The target is an HPr domain-containing protein from Cellvibrionales.

Target sequence: MIKREVIIENKLGLHARAATKLARLASRYNSRAQVYKDDKSADVKSIISLLILEARCGTSLTFEFTGNDEEIVAMEVQRLVADKFGEDS

Starting nanobody binder, numbered sequentially along its chain: QVQLQESGGGLVQPGGSLRLSCAASGFTSNVYTMSWVRQAPGEGREWVSDILGRDGVTFYADSVKGRFTIARDNVKNTLYLLMDSLKSDDTAVYYCVRVDEDPDDPDVANVHWGQGTQVTVSS

Predicted complex (target, then binder):
């Protein structure tokens, strides 16, 4: 199990397009992926669960990955968040 | 136009059981996810469970795991949430949610909500 803390950096936060990109990325891997905002949890592979977190720019999220590809999916998720989900700002 | 109609809510004692139903119609995509989401009075919305349309794979929030079961009937296009061992913390309006993928842009998702059904767990 790998645990990673990230901070949302894009201005729009984890809105519909960003959440879709994150869910699609995580869905390419076998590992179970969960994310926490304080006491609320979401399935990283579920677009609606991500949207309900309402993670704005500056929000700290904790990701947990468990599986045979947990290191790879953790790295790719960290990269996507750091890349602002491909958004200019 | 996608339409979602929940039913089966009601008043139940702690430890009791309920089955929620969601009749779905008007689909525009074969690639979708169905979900249950709940909202307690004065609280934000909380994701409960998903079932993936492609594989039928299910996921549960930690707060309901082992007590709730999501299921679907593809013949009747009906989603279910079987709730056992209900607690007062489960009191909420329960929404059926469907997410359809846009076939022309895989980064776009179309989210459809039902009107909700009230579940009240009270001694």

All structures and effects of edits described here come from computational prediction, not measurement.

## Mutant 1: P106E

P106E replaces Pro106 in the binder's CDR3 loop, which only grazes target Thr20 and Arg24. The edit is predicted to be neutral for binding, so the starting design remains the parent sequence, the best so far. Glu106 makes a backbone hydrogen bond to target Arg24, apparently for little net gain.

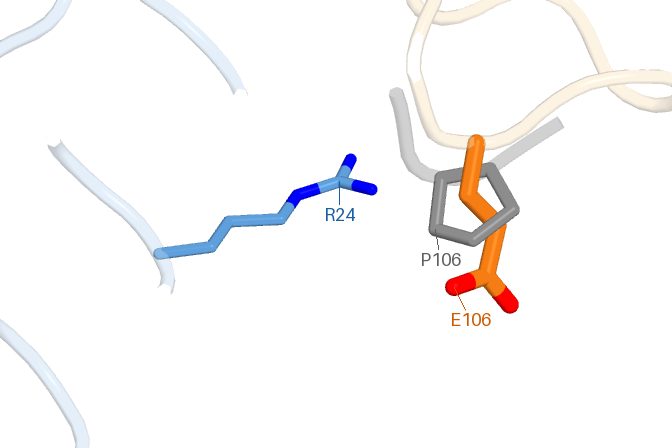
P106E beside target Arg24, with the old side chain gray, the new one orange and target residues blue. Only one of the repeated predictions is pictured each time, with dashes for its possible hydrogen bonds; the description keeps to bonds found in a majority of the models.

## Mutant 2: D50Y

D50Y changes binder Asp50 in CDR2, which hydrogen-bonds to target Ser46 but lies near the similarly charged target Asp43. Put simply, the binder is expected to stick less tightly, and the edit is dropped. No reliable binding arrangement emerges. Perhaps fitting a bulky ring here costs more than removing the repulsion saves.

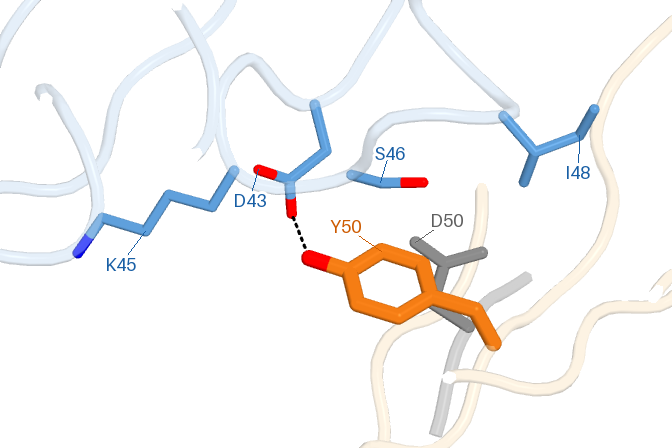
D50Y with target Asp43, Lys45, Ser46 and Ile48.

## Mutant 3: D107L

D107L replaces a CDR3 aspartate that rests against target Arg17 and Lys21, forming a salt bridge with the arginine. Relative to the parent sequence, predicted association is about the same, and the edit is not kept. Leu107 has no lasting target contact, but the binder shifts position, which may offset the lost bridge.

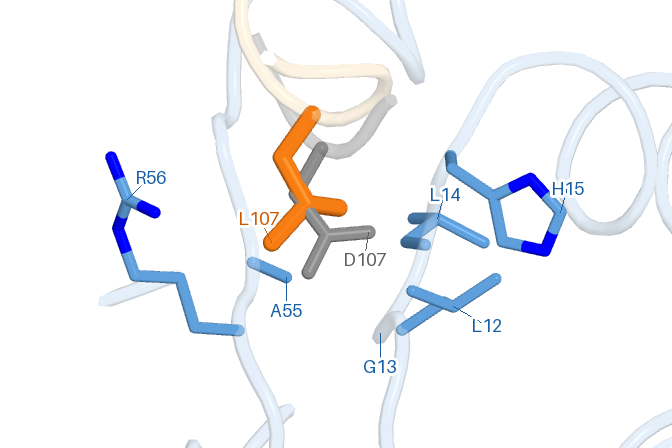
D107L, with the old binder laid onto the new pose, near target Leu12, His15 and Arg56.

## Mutant 4: V97Q

V97Q alters binder Val97, which meets target Ile48 at the base of CDR3. Applied to this binder, the edit is predicted to be highly detrimental, so valine stays. The mutant cannot be placed with confidence, but a polar amide is probably a poor partner for isoleucine's hydrocarbon side chain.

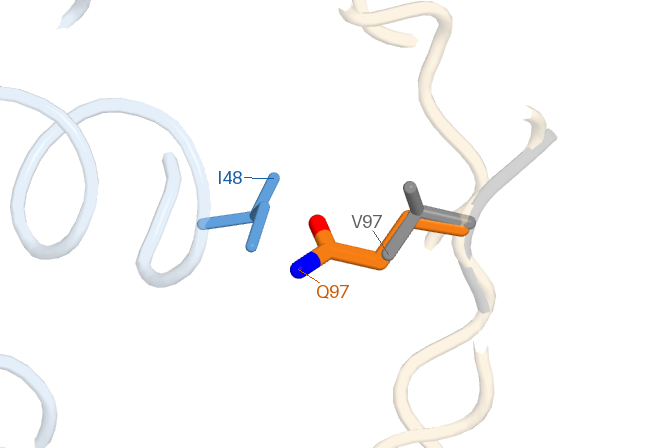
V97Q laid onto the earlier design's pose, beside target Ile48.

## Mutant 5: S35M

S35M lengthens binder Ser35, a CDR1 residue in slight contact with target Ile48. The mutant is expected to stick far less tightly and is set aside. Its placement is uncertain, so crowding by the longer methionine is only a plausible explanation.

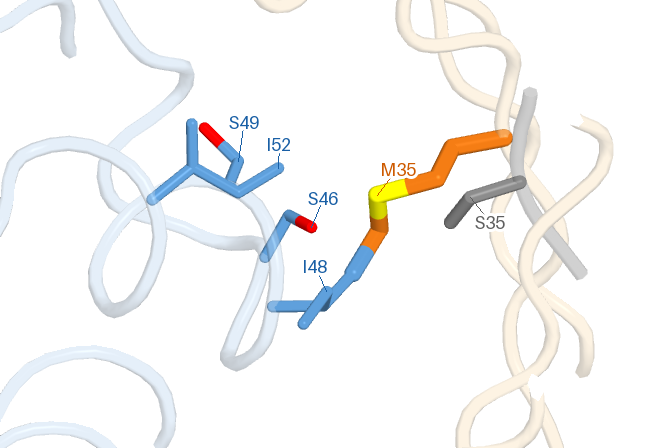
S35M with target Ser46, Ile48, Ser49 and Ile52.

## Mutant 6: P106V

P106V returns to the binder proline that brushes target Thr20 and Arg24. Modelled association is essentially unaltered, and the parent sequence stands. Val106 just reaches target Arg24. With both glutamate and valine tolerated, this position seems to contribute little.

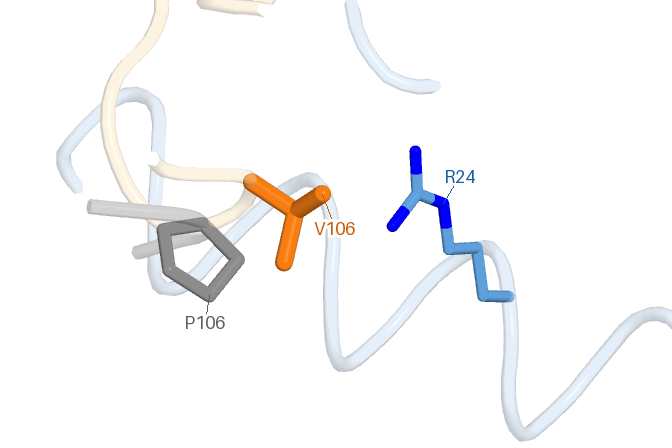
P106V near target Arg24, with the old binder laid onto the new pose.

## Mutant 7: Y32V

Y32V shrinks binder Tyr32 in CDR1, which has no consistent target contact. The edit is predicted to benefit binding and joins the parent sequence. Val32 only skims target Arg24 and Ile47. Elsewhere, binder Arg45 gains a salt bridge with target Glu54, while binder Trp47 and Phe59 settle against target Ser46 and Lys45, respectively. The benefit may therefore be indirect, with the smaller side chain letting the binder seat better.

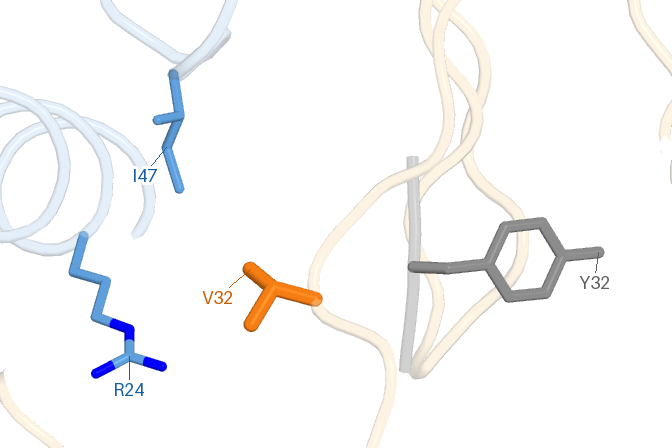
Y32V with target Arg24 and Ile47.

## Mutant 8: A109Y

A109Y enlarges binder Ala109 in CDR3, which scarcely reaches target Ala16 and Thr20. Put simply, this mutant is predicted to stick much more tightly, and it becomes the parent sequence.

Tyr109 lies against target Arg17 and Thr20 and hydrogen-bonds to target Arg24, while binder Thr33 gains contact with target Ile47. The binder gives up Asp105's salt bridge to target Arg17 and Pro106's backbone hydrogen bond to target Arg24, but its Lys65 also moves clear of the like charge on target Arg32. The gain probably comes from the ring covering helix surface that alanine leaves open.

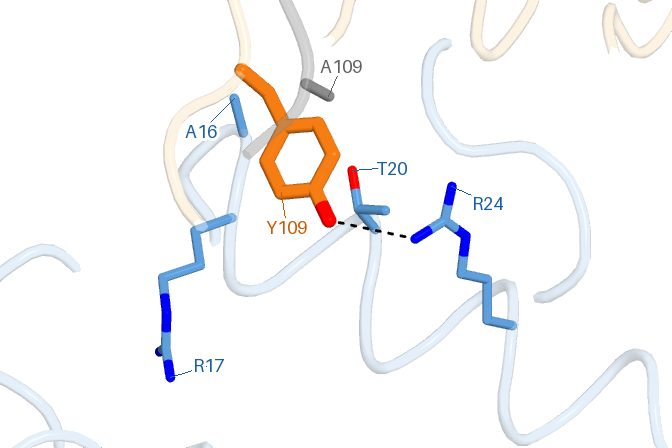
A109Y with target Ala16, Arg17, Thr20 and Arg24.

## Mutant 9: D107G

D107G removes the side chain of binder Asp107, which lies against target Arg17 and pairs with its charge. Relative to the parent sequence, computed association weakens sharply, so aspartate stays. Gly107 holds no stable contact. Binder Val37 also loses target Ile52, and binder Glu101 loses its salt bridge to target Arg24. Removing a charged anchor and adding flexibility may together unsettle the loop.

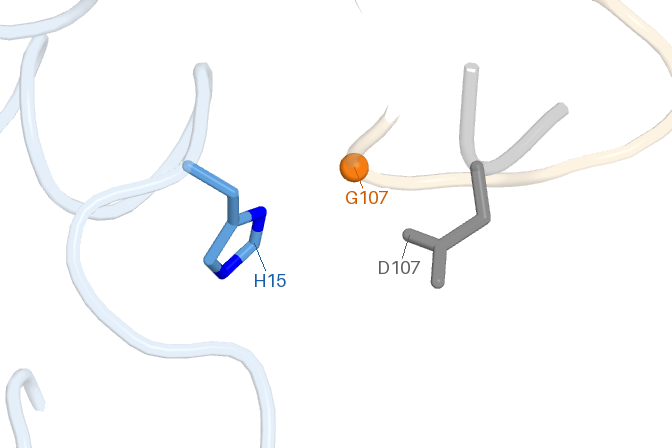
D107G near target His15, with the old binder laid onto the new pose.

## Mutant 10: Y109D

Y109D replaces the binder tyrosine that covers target Arg17 and Thr20 and hydrogen-bonds to target Arg24. The edit is predicted to be very harmful to binding and is discarded. Asp109 instead touches target Ala16 and hydrogen-bonds to its backbone, and the bridge from binder Glu101 to target Arg24 disappears. Aspartate seems too short to span the surface that tyrosine covers.

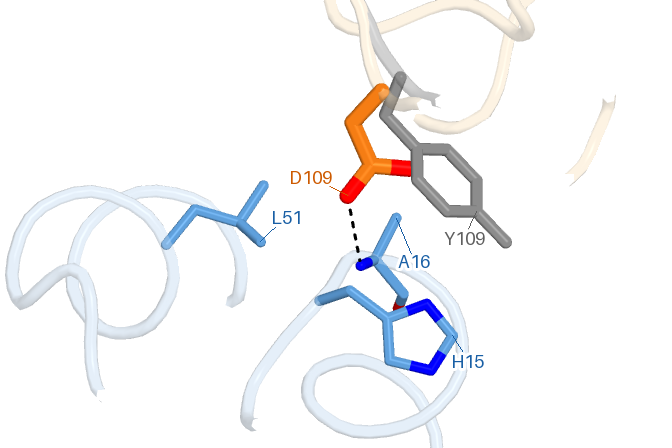
Y109D with target His15, Ala16 and Leu51, the old binder laid onto the new pose.

## Mutant 11: N30S

N30S changes binder Asn30, a CDR1 residue with no persistent target contact. The binder is expected to stick less tightly, so asparagine is retained. Ser30 does not engage the target either, yet binder Glu101 and Asp107 lose their salt bridges to target Arg24 and Arg17, and Asp107 its packing too. The local contacts do not explain this distant effect.

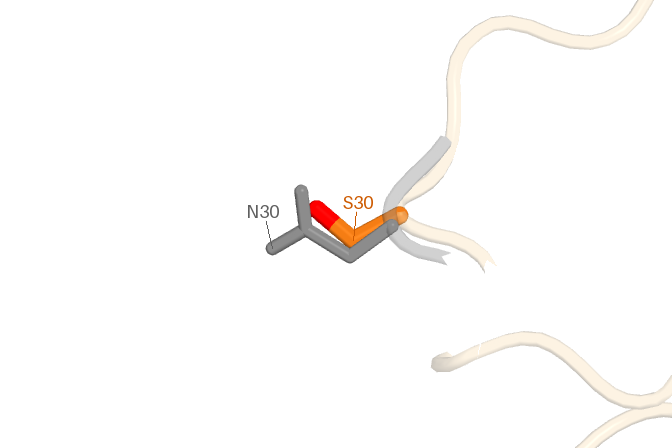
N30S, with no target residue close enough to be drawn.

## Mutant 12: T33I

T33I swaps the CDR1 threonine resting on target Ile47 for a larger, nonpolar residue. Predicted association is much weaker than for the parent sequence, which is kept. Ile33 reaches both target Ile47 and Ile48, and the binder shifts. Its Asp50 gains hydrogen bonds to their backbones and its Trp47 meets target Lys45. However, that tryptophan leaves target Ile48 and Ser49, and binder Val37 leaves target Ile52. The new contacts apparently cannot repay the lost framework packing.

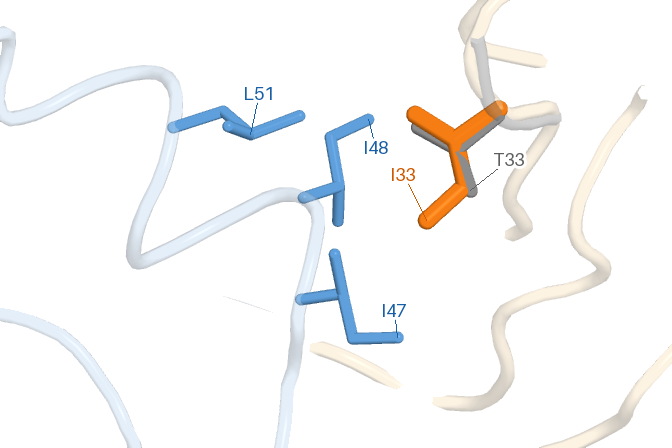
T33I with target Ile47, Ile48 and Leu51, the old binder laid onto the new pose.

## Mutant 13: S35M

S35M recurs, now in a parent sequence whose Ser35 sits against target Ile48. Applied to this binder, it is predicted to be strongly detrimental and is dropped. Again no dependable arrangement emerges. The same result in two backgrounds suggests that there is little room here.

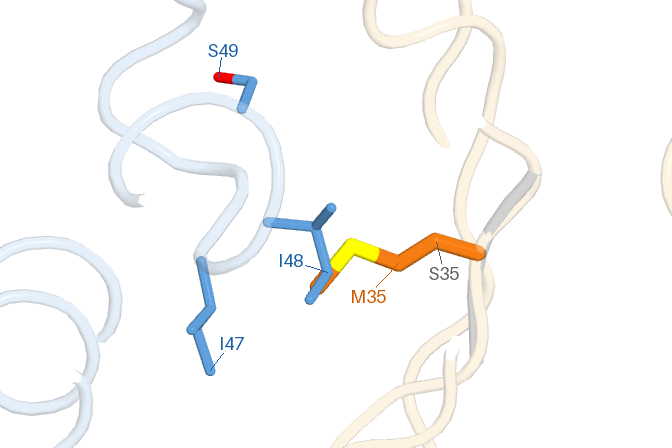
S35M laid onto the earlier design's pose, with target Ile47, Ile48 and Ser49.

## Mutant 14: F59L

F59L replaces binder Phe59 in CDR2, which leans on target Lys45. The mutant is expected to stick more tightly and becomes the parent sequence. Leu59 keeps that contact and adds target Ser46. A smaller, branched side chain may fit this target loop better than a flat ring does.

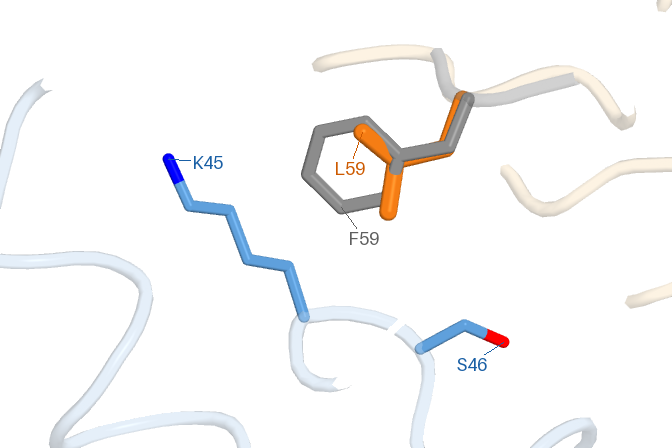
F59L with target Lys45 and Ser46.

## Mutant 15: D107Q

D107Q puts a neutral amide where binder Asp107 contacts target Arg17 through packing and a salt bridge. Relative to the parent sequence, modelled association is greatly weakened, and the edit is not kept. Gln107 only grazes the arginine. Together with the glycine result, this suggests that the charge matters in this arrangement; leucine's neutral result comes from an earlier parent sequence and involves a repositioned binder.

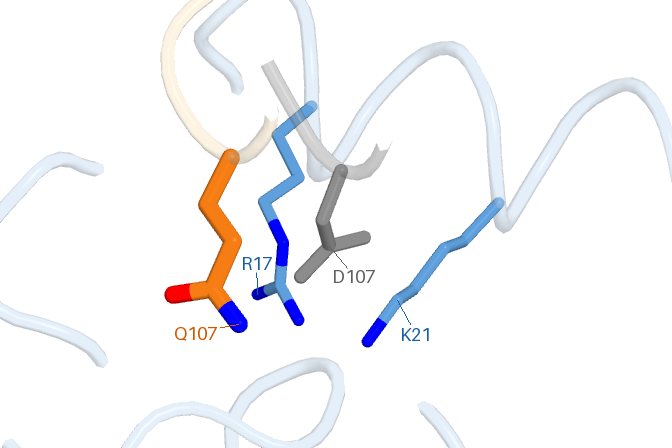
D107Q with target Arg17 and Lys21.

## Mutant 16: Y109W

Y109W enlarges binder Tyr109, which now lies across target Ala16, Arg17 and Thr20 and hydrogen-bonds to target Arg24. The edit is predicted to be severely detrimental, so tyrosine stays. Trp109 rests on target Thr20, Arg24 and Ile47. Binder Asp107 gains a backbone hydrogen bond to target Arg17, but binder Glu101 loses its bridge to target Arg24. The larger ring probably sits too far along the helix and disturbs that charge pair.

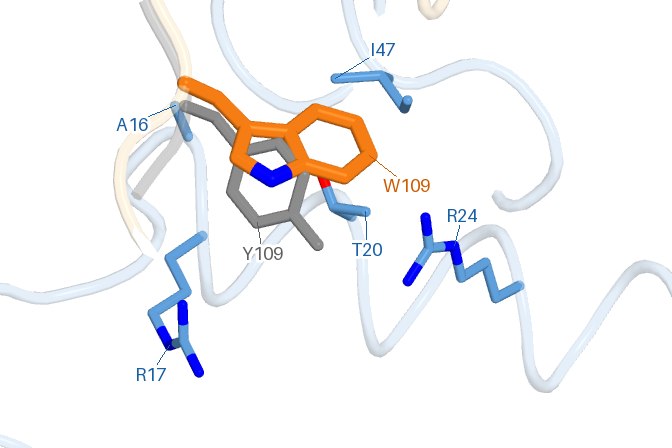
Y109W with target Ala16, Arg17, Thr20, Arg24 and Ile47.

## Mutant 17: Y109E

Y109E trades the same binder tyrosine, with its contacts to target Ala16, Arg17, Thr20 and Arg24, for an acidic side chain. The binder is expected to stick about as before, and the parent sequence is unchanged. Glu109 still covers target Ala16, Arg17 and Thr20, and forms a salt bridge with Arg17. Binder Asp107 exchanges its packing against that arginine for a backbone hydrogen bond. Since glutamate is tolerated where aspartate and tryptophan are not, reach and fit seem to matter more than aromaticity.

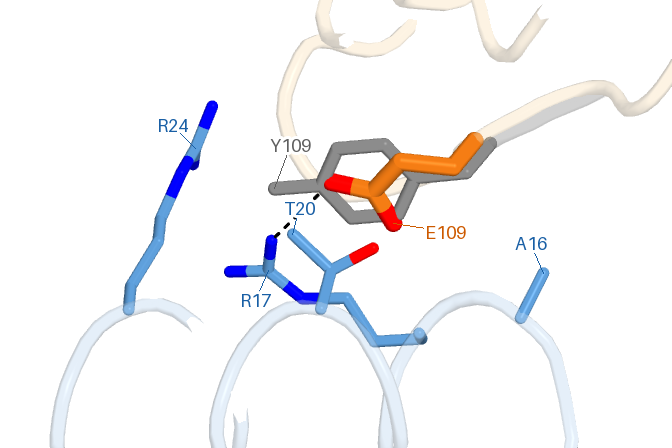
Y109E with target Ala16, Arg17, Thr20 and Arg24.

## The resulting design

The best design overall carries Y32V+F59L+A109Y. It is predicted to bind far better than the start, with a confidently modelled interface.

Final sequence: QVQLQESGGGLVQPGGSLRLSCAASGFTSNVVTMSWVRQAPGEGREWVSDILGRDGVTLYADSVKGRFTIARDNVKNTLYLLMDSLKSDDTAVYYCVRVDEDPDDPDVYNVHWGQGTQVTVSS

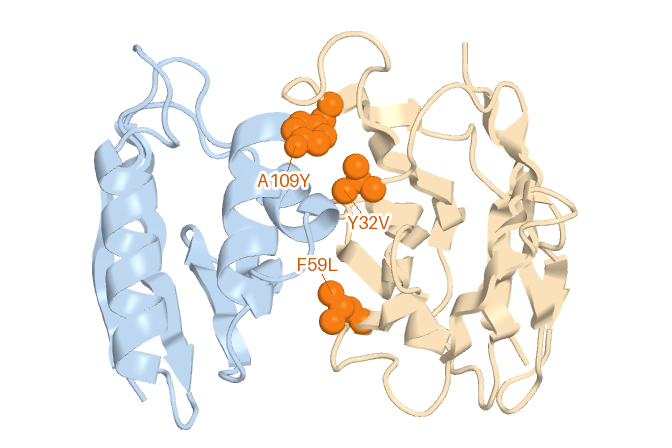
The whole final complex, with the target pale blue, the binder pale orange and the side chains of Y32V+F59L+A109Y as orange spheres.

The predictions favor a binder that closely fits the target's hydrophobic helix. Binder Thr33 meets target Ile47; binder Ser35, Trp47, Val97 and Val99 surround target Ile48; binder Val111 meets target Leu51; and binder Val37 and Arg45 cover target Ile52. Beside this patch, they favor binder Asp50 hydrogen-bonding to target Ser46, leucine over phenylalanine at binder position 59, and valine over tyrosine at 32.

On the target's positively charged helix, they favor acidic binder residues at 101 and 107, paired with target Arg24 and Arg17. Binder position 109 does best with tyrosine or glutamate, either of which spans target Ala16, Arg17 and Thr20.

The binder changes they disfavor are added bulk at 33, 35 or 50, a polar residue at 97, loss of charge at 107 in the final arrangement, and a side chain too short or too large at 109. They also favor keeping Asn30 over serine, although it makes no steady contact with the target.